The target was a bacterial SIS domain-containing protein, possibly a single domain of it. Its binding site was a largely hydrophobic surface of helices and strands, bordered by loops bearing polar and charged groups.

Target sequence: MGNGGSAATASHMANDFNKLTIVPGQPRFKAIALTDNVPLMTAWGNDTAYENIFVEQLLNFLEPGDVVIGISTSGNSPNVLKALQVAREHGAVTVGFTGRDGGQLKHLVDHCILVPSDHIGQQEDMHMVLDHVIATTLRHLIEQVDRTS

Starting minibinder, 78 residues: HRARIRRAHDEFHRNRPQLESEIVKYMLEPFDVPESDEGLSDDERELAAEIREMVKQVVRVIADLYDRWLFRNYGLPQ

This is the structural model for those sequences.
Amino acid sequence: MGNGGSAATASHMANDFNKLTIVPGQPRFKAIALTDNVPLMTAWGNDTAYENIFVEQLLNFLEPGDVVIGISTSGNSPNVLKALQVAREHGAVTVGFTGRDGGQLKHLVDHCILVPSDHIGQQEDMHMVLDHVIATTLRHLIEQVDRTS
Amino acid sequence: HRARIRRAHDEFHRNRPQLESEIVKYMLEPFDVPESDEGLSDDERELAAEIREMVKQVVRVIADLYDRWLFRNYGLPQ
Repeated sequence: MGNGGSAATASHMANDFNKLTIVPGQPRFKAIALTDNVPLMTAWGNDTAYENIFVEQLLNFLEPGDVVIGISTSGNSPNVLKALQVAREHGAVTVGFTGRDGGQLKHLVDHCILVPSDHIGQQEDMHMVLDHVIATTLRHLIEQVDRTS
Repeated sequence: HRARIRRAHDEFHRNRPQLESEIVKYMLEPFDVPESDEGLSDDERELAAEIREMVKQVVRVIADLYDRWLFRNYGLPQ
């Protein structure tokens, strides 16, 4: 989940986690981007507040032991922070992608990846690199499950 | 079947330091990040340390995702 460019990254991550990690004969990841259901985002934004657009969706899907990823270059996006707080309270693993400072987000999550740049464009570029590294590495590890036999 | 999966799990955790090095090469190859602090200015050393910390966090995320995938699908403990 995320706003602006970070919303596009979240949707791209869902694509990569659902498809790039496929190994024939192995179980699949099940990833959802909370940025993909635009009608649902706008309904919560219109009917309550923009800070609720992600957390309200989590309440429908979240299970203990799920992984929740929040993307915020500032680390201070209220809708991302609110969703990560609730995710932690429900026993999820929480992950943040931020800029150099990490904002409030770095204090809320189990893992915060700080991009060591002050430029928002570079932060957004690196968040996409993080997506590809993580997805590609997971595919490789899943492939090794068969090869270690 | 379970012995095979347990072995893959143990090899991953044993090899985490090598994985960190490989991630640096994959992610940061275009940026020519040095492998040691020798010959670096104080500002360059600080940036290199920030990058190394970033990579350690990436490996921790990968480890949690992989361990949870193993647990959900094969019942292996974390």

The binder's first helix lay along target residues Val129 to Val145, while its second ran from target Pro116, past Ile113 and His111, to the loop around Pro27. All structures and outcomes here reflect how a computational model judged the interface, and none was measured in a laboratory. Each trial modified the best design so far, called the parent sequence.

Trial 1, Y26F/L65H/W69Y, produced a large predicted loss of binding. In the parent sequence, binder Tyr26 had touched target Val133, binder Leu65 had nestled among target Phe17, Val67 and Leu138, and binder Trp69 had rested against the target's Pro27 loop. A polar histidine may have suited the leucine's hydrophobic pocket poorly, but the variant could not be placed reliably, and no substitution could be blamed individually.

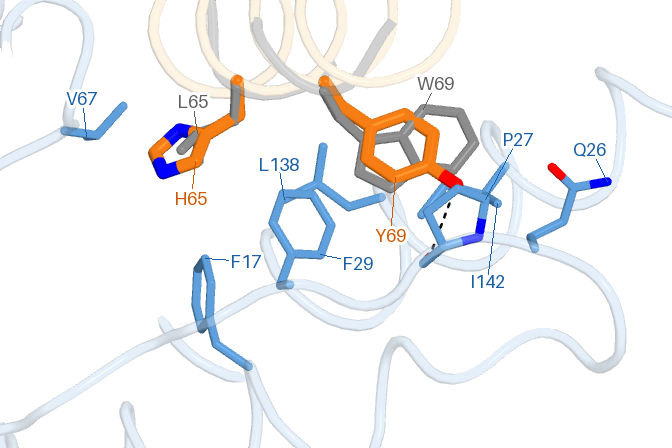
Binder substitutions W69Y and L65H, with old side chains in gray, new ones in orange, and target residues including Phe17, Pro27 and Leu138 in blue. Dashes in these pictures mark polar contacts in a single prediction; the discussion ignores those that don't recur across predictions.

Trial 2 introduced I5P/K56R/Q57V, and predicted binding was improved. In the second helix, binder Gln57 had contacted target Ile113, whereas the compact, nonpolar valine met His111 as well. Binder Pro5 settled against target Val145, which isoleucine had only grazed, and position 56 stayed out of contact. Binder Arg2 and Ala3 also gained hydrogen bonds to the backbone of target Glu143 and Gln144, respectively. Either region could have contributed, and all three substitutions were carried forward.

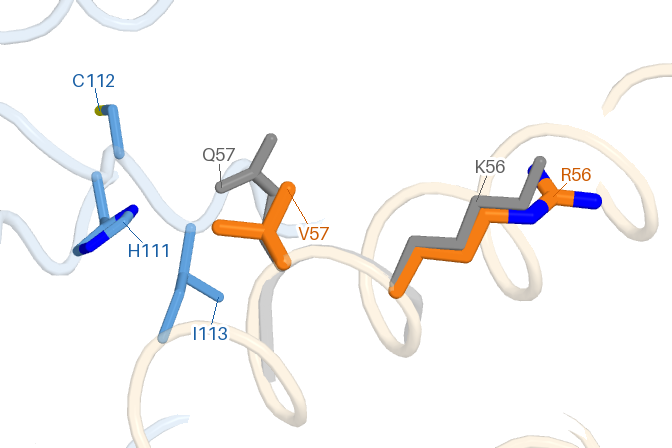
Q57V and K56R, shown with target His111, Cys112 and Ile113.

With H1S/W69Y in trial 3, predicted binding was essentially unchanged. Binder residue 1 gave up a marginal contact with target Gln144. Binder Tyr69 no longer reached target Gln26, but preserved tryptophan's packing against Pro27, Phe29 and Ile142 and its hydrogen bond to the Pro27 backbone. Both side chains offer an aromatic face and a hydrogen bond donor, which may explain the resemblance. Neither substitution was kept.

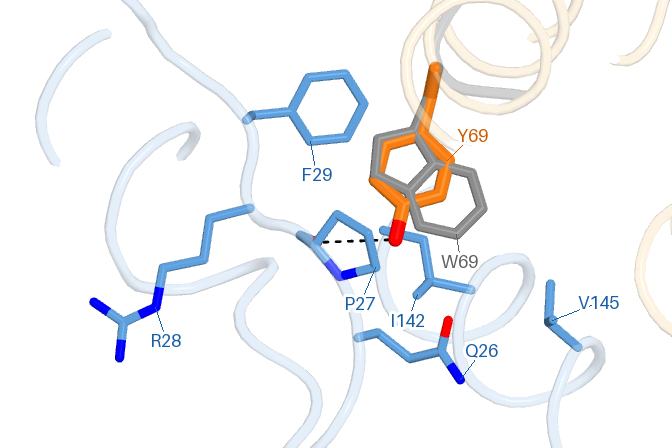
W69Y beside target Gln26, Pro27, Phe29 and Ile142.

In trial 4, Y26F/V33L was predicted to boost binding. Binder Phe26, in the first helix, leaned on target Val133 as tyrosine had, while loop residue 33 made no lasting contact in either form. Nearby, binder Phe31 gained contact with target Met126. Removing a hydroxyl may have suited this nonpolar patch, although the two substitutions were not separated. Both entered the parent sequence.

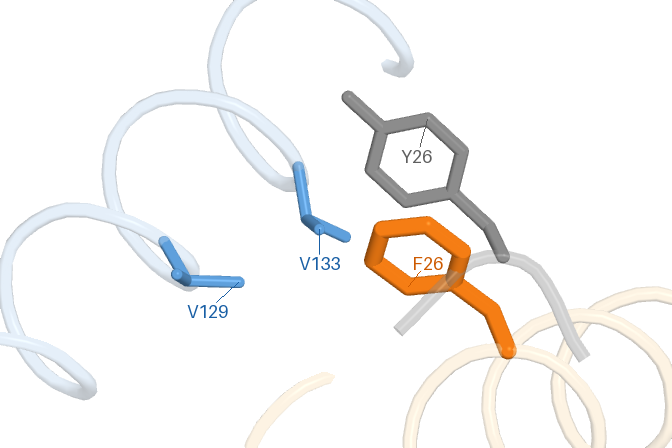
Y26F with target Val129 and Val133.

Trial 5, D64T/W69Y, performed about as well as the parent sequence in silico and was not adopted. Binder Thr64, in the second helix, retained aspartate's hydrogen bond to target His111 and packed against Val93, consistent with its having both a hydroxyl and a methyl group. Binder Tyr69 held on to target Pro27, Phe29 and Ile142 but lost Gln26 and Val145.

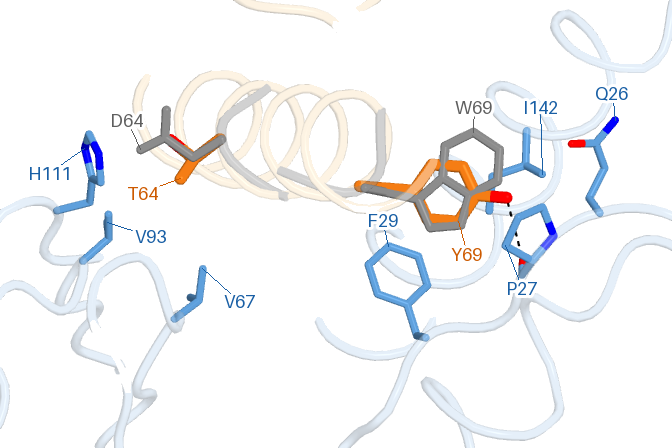
W69Y and D64T with target residues including Pro27, Phe29, Val93 and His111.

Trial 6 tested D64T/Q78I, which made no appreciable difference to predicted binding. Here binder Thr64 contacted target Val93 without the hydrogen bond to His111, perhaps an even exchange of polar for nonpolar contact. The binder's C-terminal residue did not engage the target as either glutamine or isoleucine. The parent sequence stood.

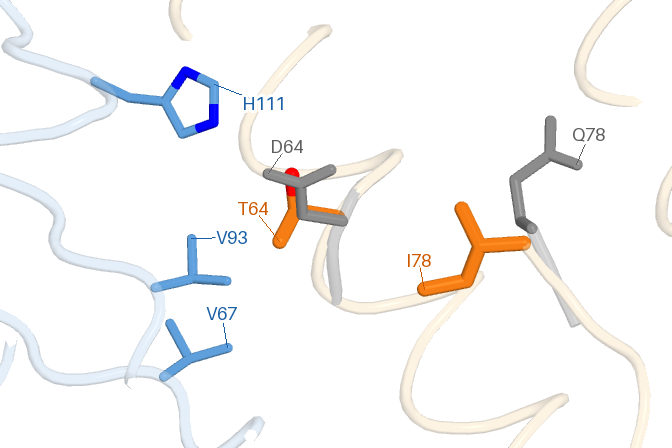
D64T and Q78I, shown with target Val67, Val93 and His111.

R2N/Y74W, in trial 7, sharply reduced predicted binding. Binder Arg2 had hydrogen-bonded to the backbone of target Glu143 and lain against Gln144; the shorter asparagine did neither. At the end of the second helix, binder Trp74 touched target Pro27 in place of tyrosine's hydrogen bond to Gln26 and packing against Val145. Losing these polar anchors plausibly mattered, though their separate costs were unknown.

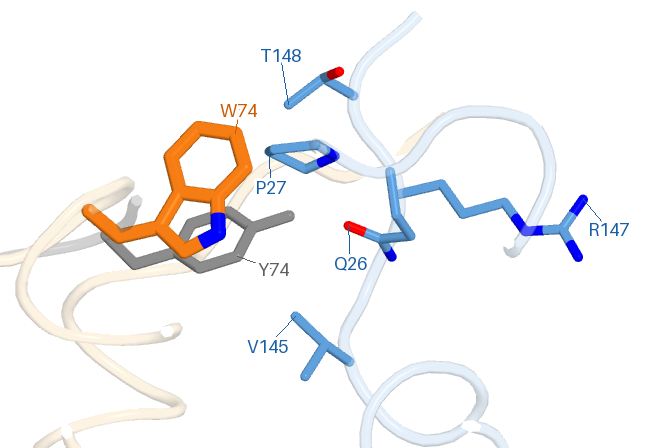
Y74W with target Gln26, Pro27, Val145 and Arg147.

Trial 8 made W69Y alone, and the variant greatly underperformed the parent sequence in silico. The smaller ring kept the hydrogen bond to target Pro27 but gave up Gln26 and Val145. Farther away, binder Phe12, Leu19 and Ile23 lost their contacts with target Leu141, Thr137 and Val133. Tryptophan may have helped seat the whole binder, yet the same local losses had been tolerated in trial 5, so they could not fully explain the result.

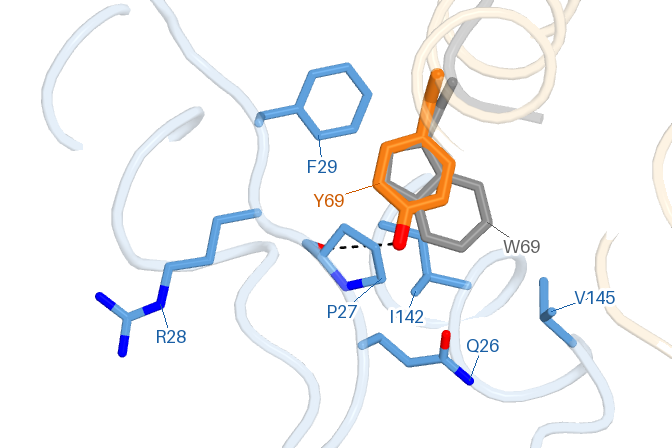
W69Y amid target Gln26, Pro27, Phe29, Ile142 and Val145.

Trial 9 combined R2L/D64T/W69Y and left predicted binding about level, so nothing was carried forward. Binder Leu2 lost arginine's contacts with target Glu143 and Gln144, binder Thr64 traded target His111 for Val93, and binder Tyr69 again fell short of target Gln26 and Val145. Binder Arg2 therefore seemed dispensable here. Together with trials 5 and 8, this suggested that D64T could offset W69Y in this parent sequence.

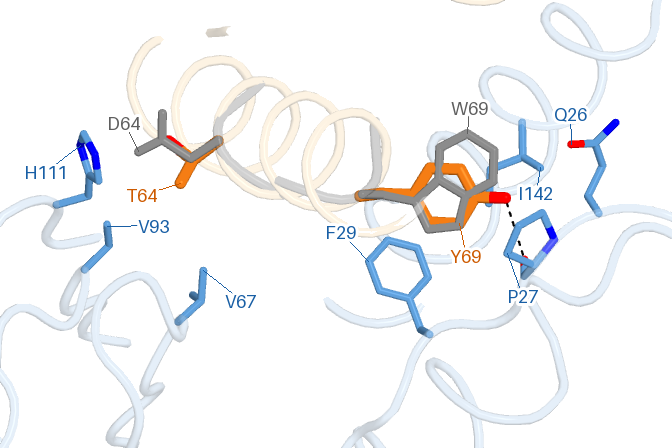
W69Y and D64T, shown with target Gln26, Pro27, Val93 and His111.

Trial 10, L47V/I51M, was predicted to diminish binding. Both positions lay early in the second helix. Binder Leu47 had packed against target Pro116, whereas the shorter valine only brushed it and Arg100. Binder Met51 made fuller contact with target Pro116 than isoleucine had, but binder Met27 and Phe31 lost target Val129 and Met126. Valine's shorter reach and lower helix propensity were possible causes.

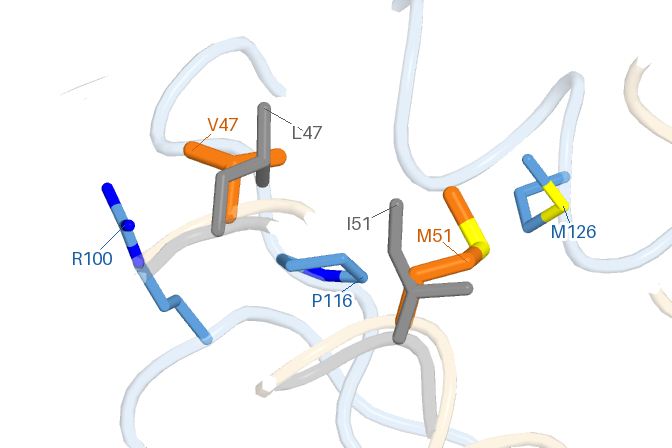
L47V and I51M with target Arg100, Pro116 and Met126.

D42P/I51V/W69Y gave a predicted loss in trial 11. Binder position 42 remained off the interface, and binder Val51 skimmed target Pro116 much as isoleucine had. Binder Tyr69 shed target Gln26 and Val145, while in the first helix binder Leu19 and Ile23 switched partners to target Leu141 and Thr137. This rearrangement may have been unfavorable, but it could not be assigned to one substitution.

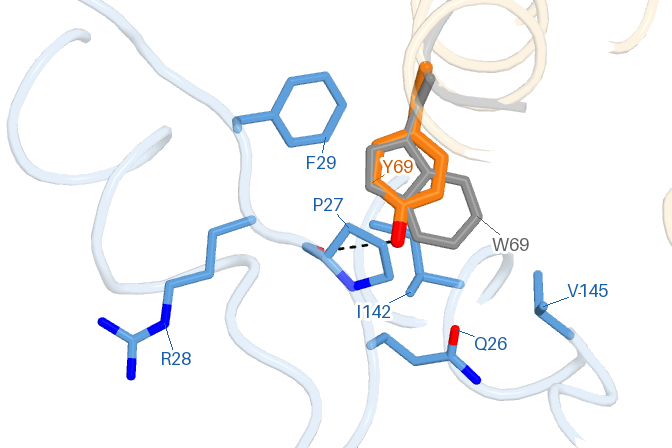
W69Y with target Gln26 through Phe29, Ile142 and Val145.

In trial 12, H1F/F31L/L47V underperformed in silico. Binder residue 1 still only grazed target Gln144. Binder Leu31 lost phenylalanine's contact with target Met126, and binder Val47 left target Pro116, keeping just a faint contact with Arg100. Both variants containing L47V had thus fared worse, suggesting that this edge of the site favored a longer side chain, although other substitutions accompanied it each time.

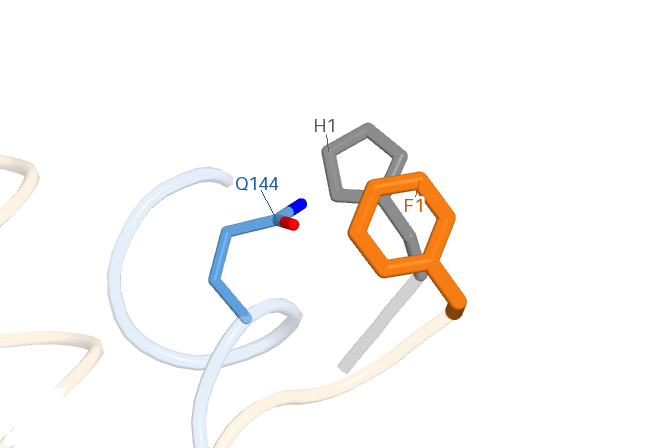
H1F beside target Gln144.

Trial 13 made the single substitution P30Q, which yielded a predicted gain. Binder Pro30, late in the first helix, had made no stable target contact. Glutamine touched target Met126 only lightly, and binder Phe26 gained contact with target Val129. Because proline lacks the backbone NH needed for helical hydrogen bonding, the benefit may have come from a more regular helix that presented neighboring side chains better. P30Q was retained.

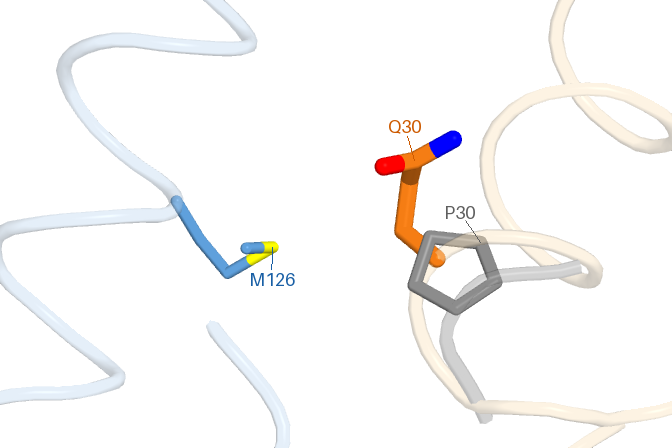
P30Q beside target Met126.

Trial 14, D64T/F71H, outperformed the parent sequence in silico. Binder Thr64 kept the contact that aspartate now made with target Val93 but lost the hydrogen bond to His111. Binder residue 71, also in the second helix, was clear of the target before and after. The contacts did not explain the gain, and earlier combinations containing D64T had been neutral. Both substitutions were carried forward.

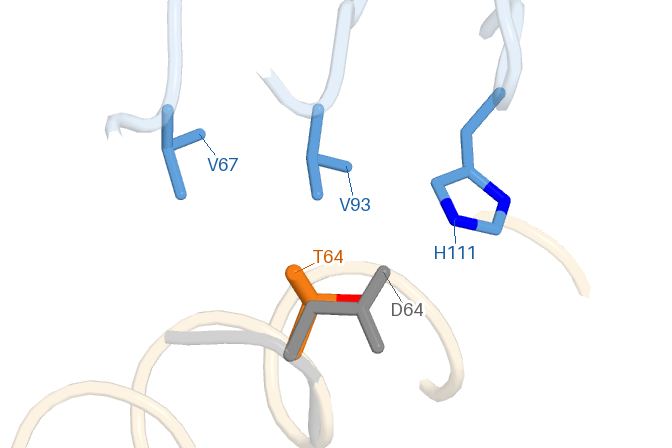
D64T with target Val67, Val93 and His111.

Trial 15 introduced V24S/I51V/W69Y, and predicted binding was greatly reduced. Binder residue 24 remained out of contact, binder Val51 still skimmed target Pro116, and binder Tyr69 lost target Gln26 and Val145. The binder as a whole shifted, bringing its Phe26 onto target Thr137 and His140 and parting its Arg2 and Ala3 from target Gln144. The displacement probably mattered more than the modest local changes.

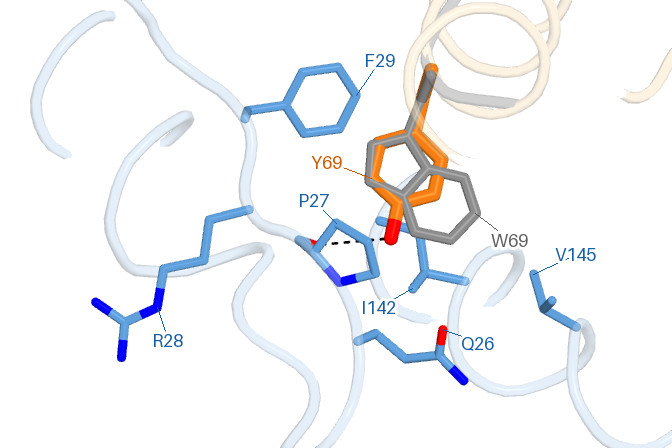
W69Y, shown with target Gln26, Pro27, Ile142 and Val145.

H9K, alone in trial 16, caused a large predicted loss. Neither histidine nor lysine at this first-helix position consistently touched the target. Nevertheless, the binder moved: its Leu19 and Ile23 met target Leu141 and Thr137, and its N-terminal residues lost contacts with target Gln144 and Asp146. An added positive charge in an arginine-rich segment may have disturbed the helix or its placement, but direct contacts offered no explanation.

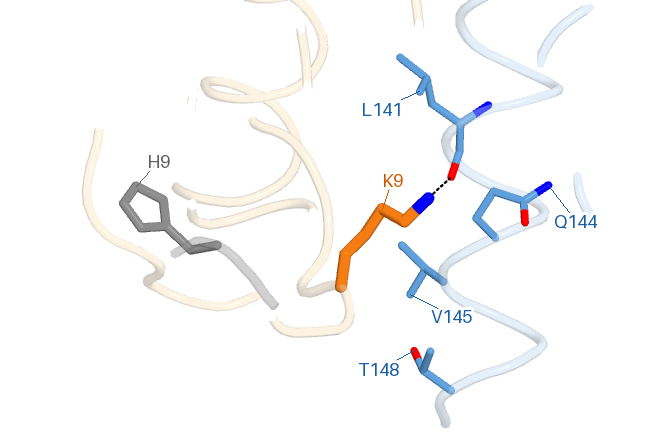
H9K, with the old binder laid onto the new pose, and target Leu141, Gln144, Val145 and Thr148.

Trial 17, I51V/W69Y, left predicted binding essentially unchanged and was not kept. Binder residue 51 stayed at the fringe of target Pro116. Binder Tyr69 again lost target Gln26 and Val145, while binder Val61 and Leu65 gained target Ile113 and Phe17, perhaps in compensation. Trial 15 had differed only by V24S, implicating that substitution in its large loss, possibly through weakened packing within the binder.

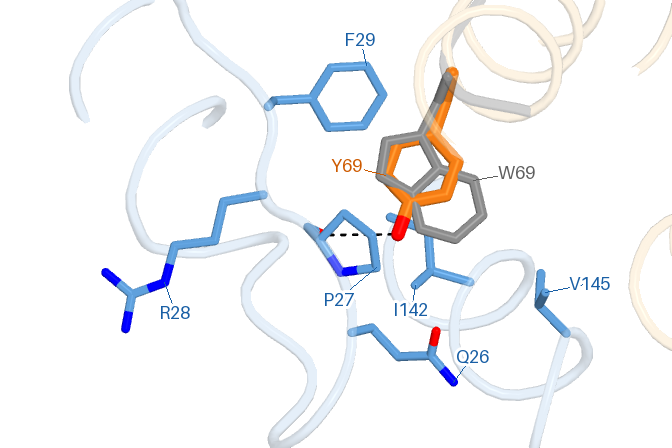
W69Y near target Pro27, Arg28, Phe29 and Ile142.

The best design overall came from trial 14. It carried I5P/Y26F/P30Q/V33L/K56R/Q57V/D64T/F71H, had a confidently modelled interface, and far outperformed the starting design in silico.

Final sequence: HRARPRRAHDEFHRNRPQLESEIVKFMLEQFDLPESDEGLSDDERELAAEIREMVRVVVRVIATLYDRWLHRNYGLPQ

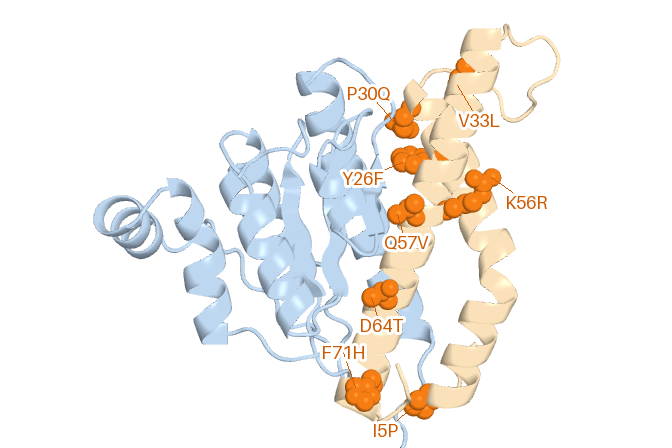
The final complex, with the target in pale blue, the binder in pale orange, and side chains that differ from the start as orange spheres.

For this target, the predictions favored a continuous hydrophobic face across two helices. Binder Phe12, Leu19, Ile23, Phe26, Met27 and Phe31 covered the target helix from Met126 to Leu141. Binder Leu47, Met54, Val57, Val58, Val61, Ile62 and Leu65 covered target Pro116, the strands and adjoining helical residues. Polar contacts lined the rim: binder Glu50 and Arg68 formed salt bridges with target Arg100 and Asp66, binder Tyr74 hydrogen-bonded to target Gln26, and the backbone of binder Ala3 paired with target Gln144 and Asp146. Many of these positions were never varied, so their importance was inferred from contacts alone.

The predictions also favored tryptophan at binder position 69, where tyrosine was sometimes tolerated but never part of a gain, and glutamine over proline at 30. Position 64 accepted aspartate or threonine. Designs with histidine at 65, shorter side chains at 31 or 47, or tryptophan at 74 were disfavored, although those changes came only in combinations. Lysine at 9 and, alongside I51V/W69Y, serine at 24 were strongly disfavored without steadily touching the target, which suggested preserving the residues that support the binding face as well as those that form it.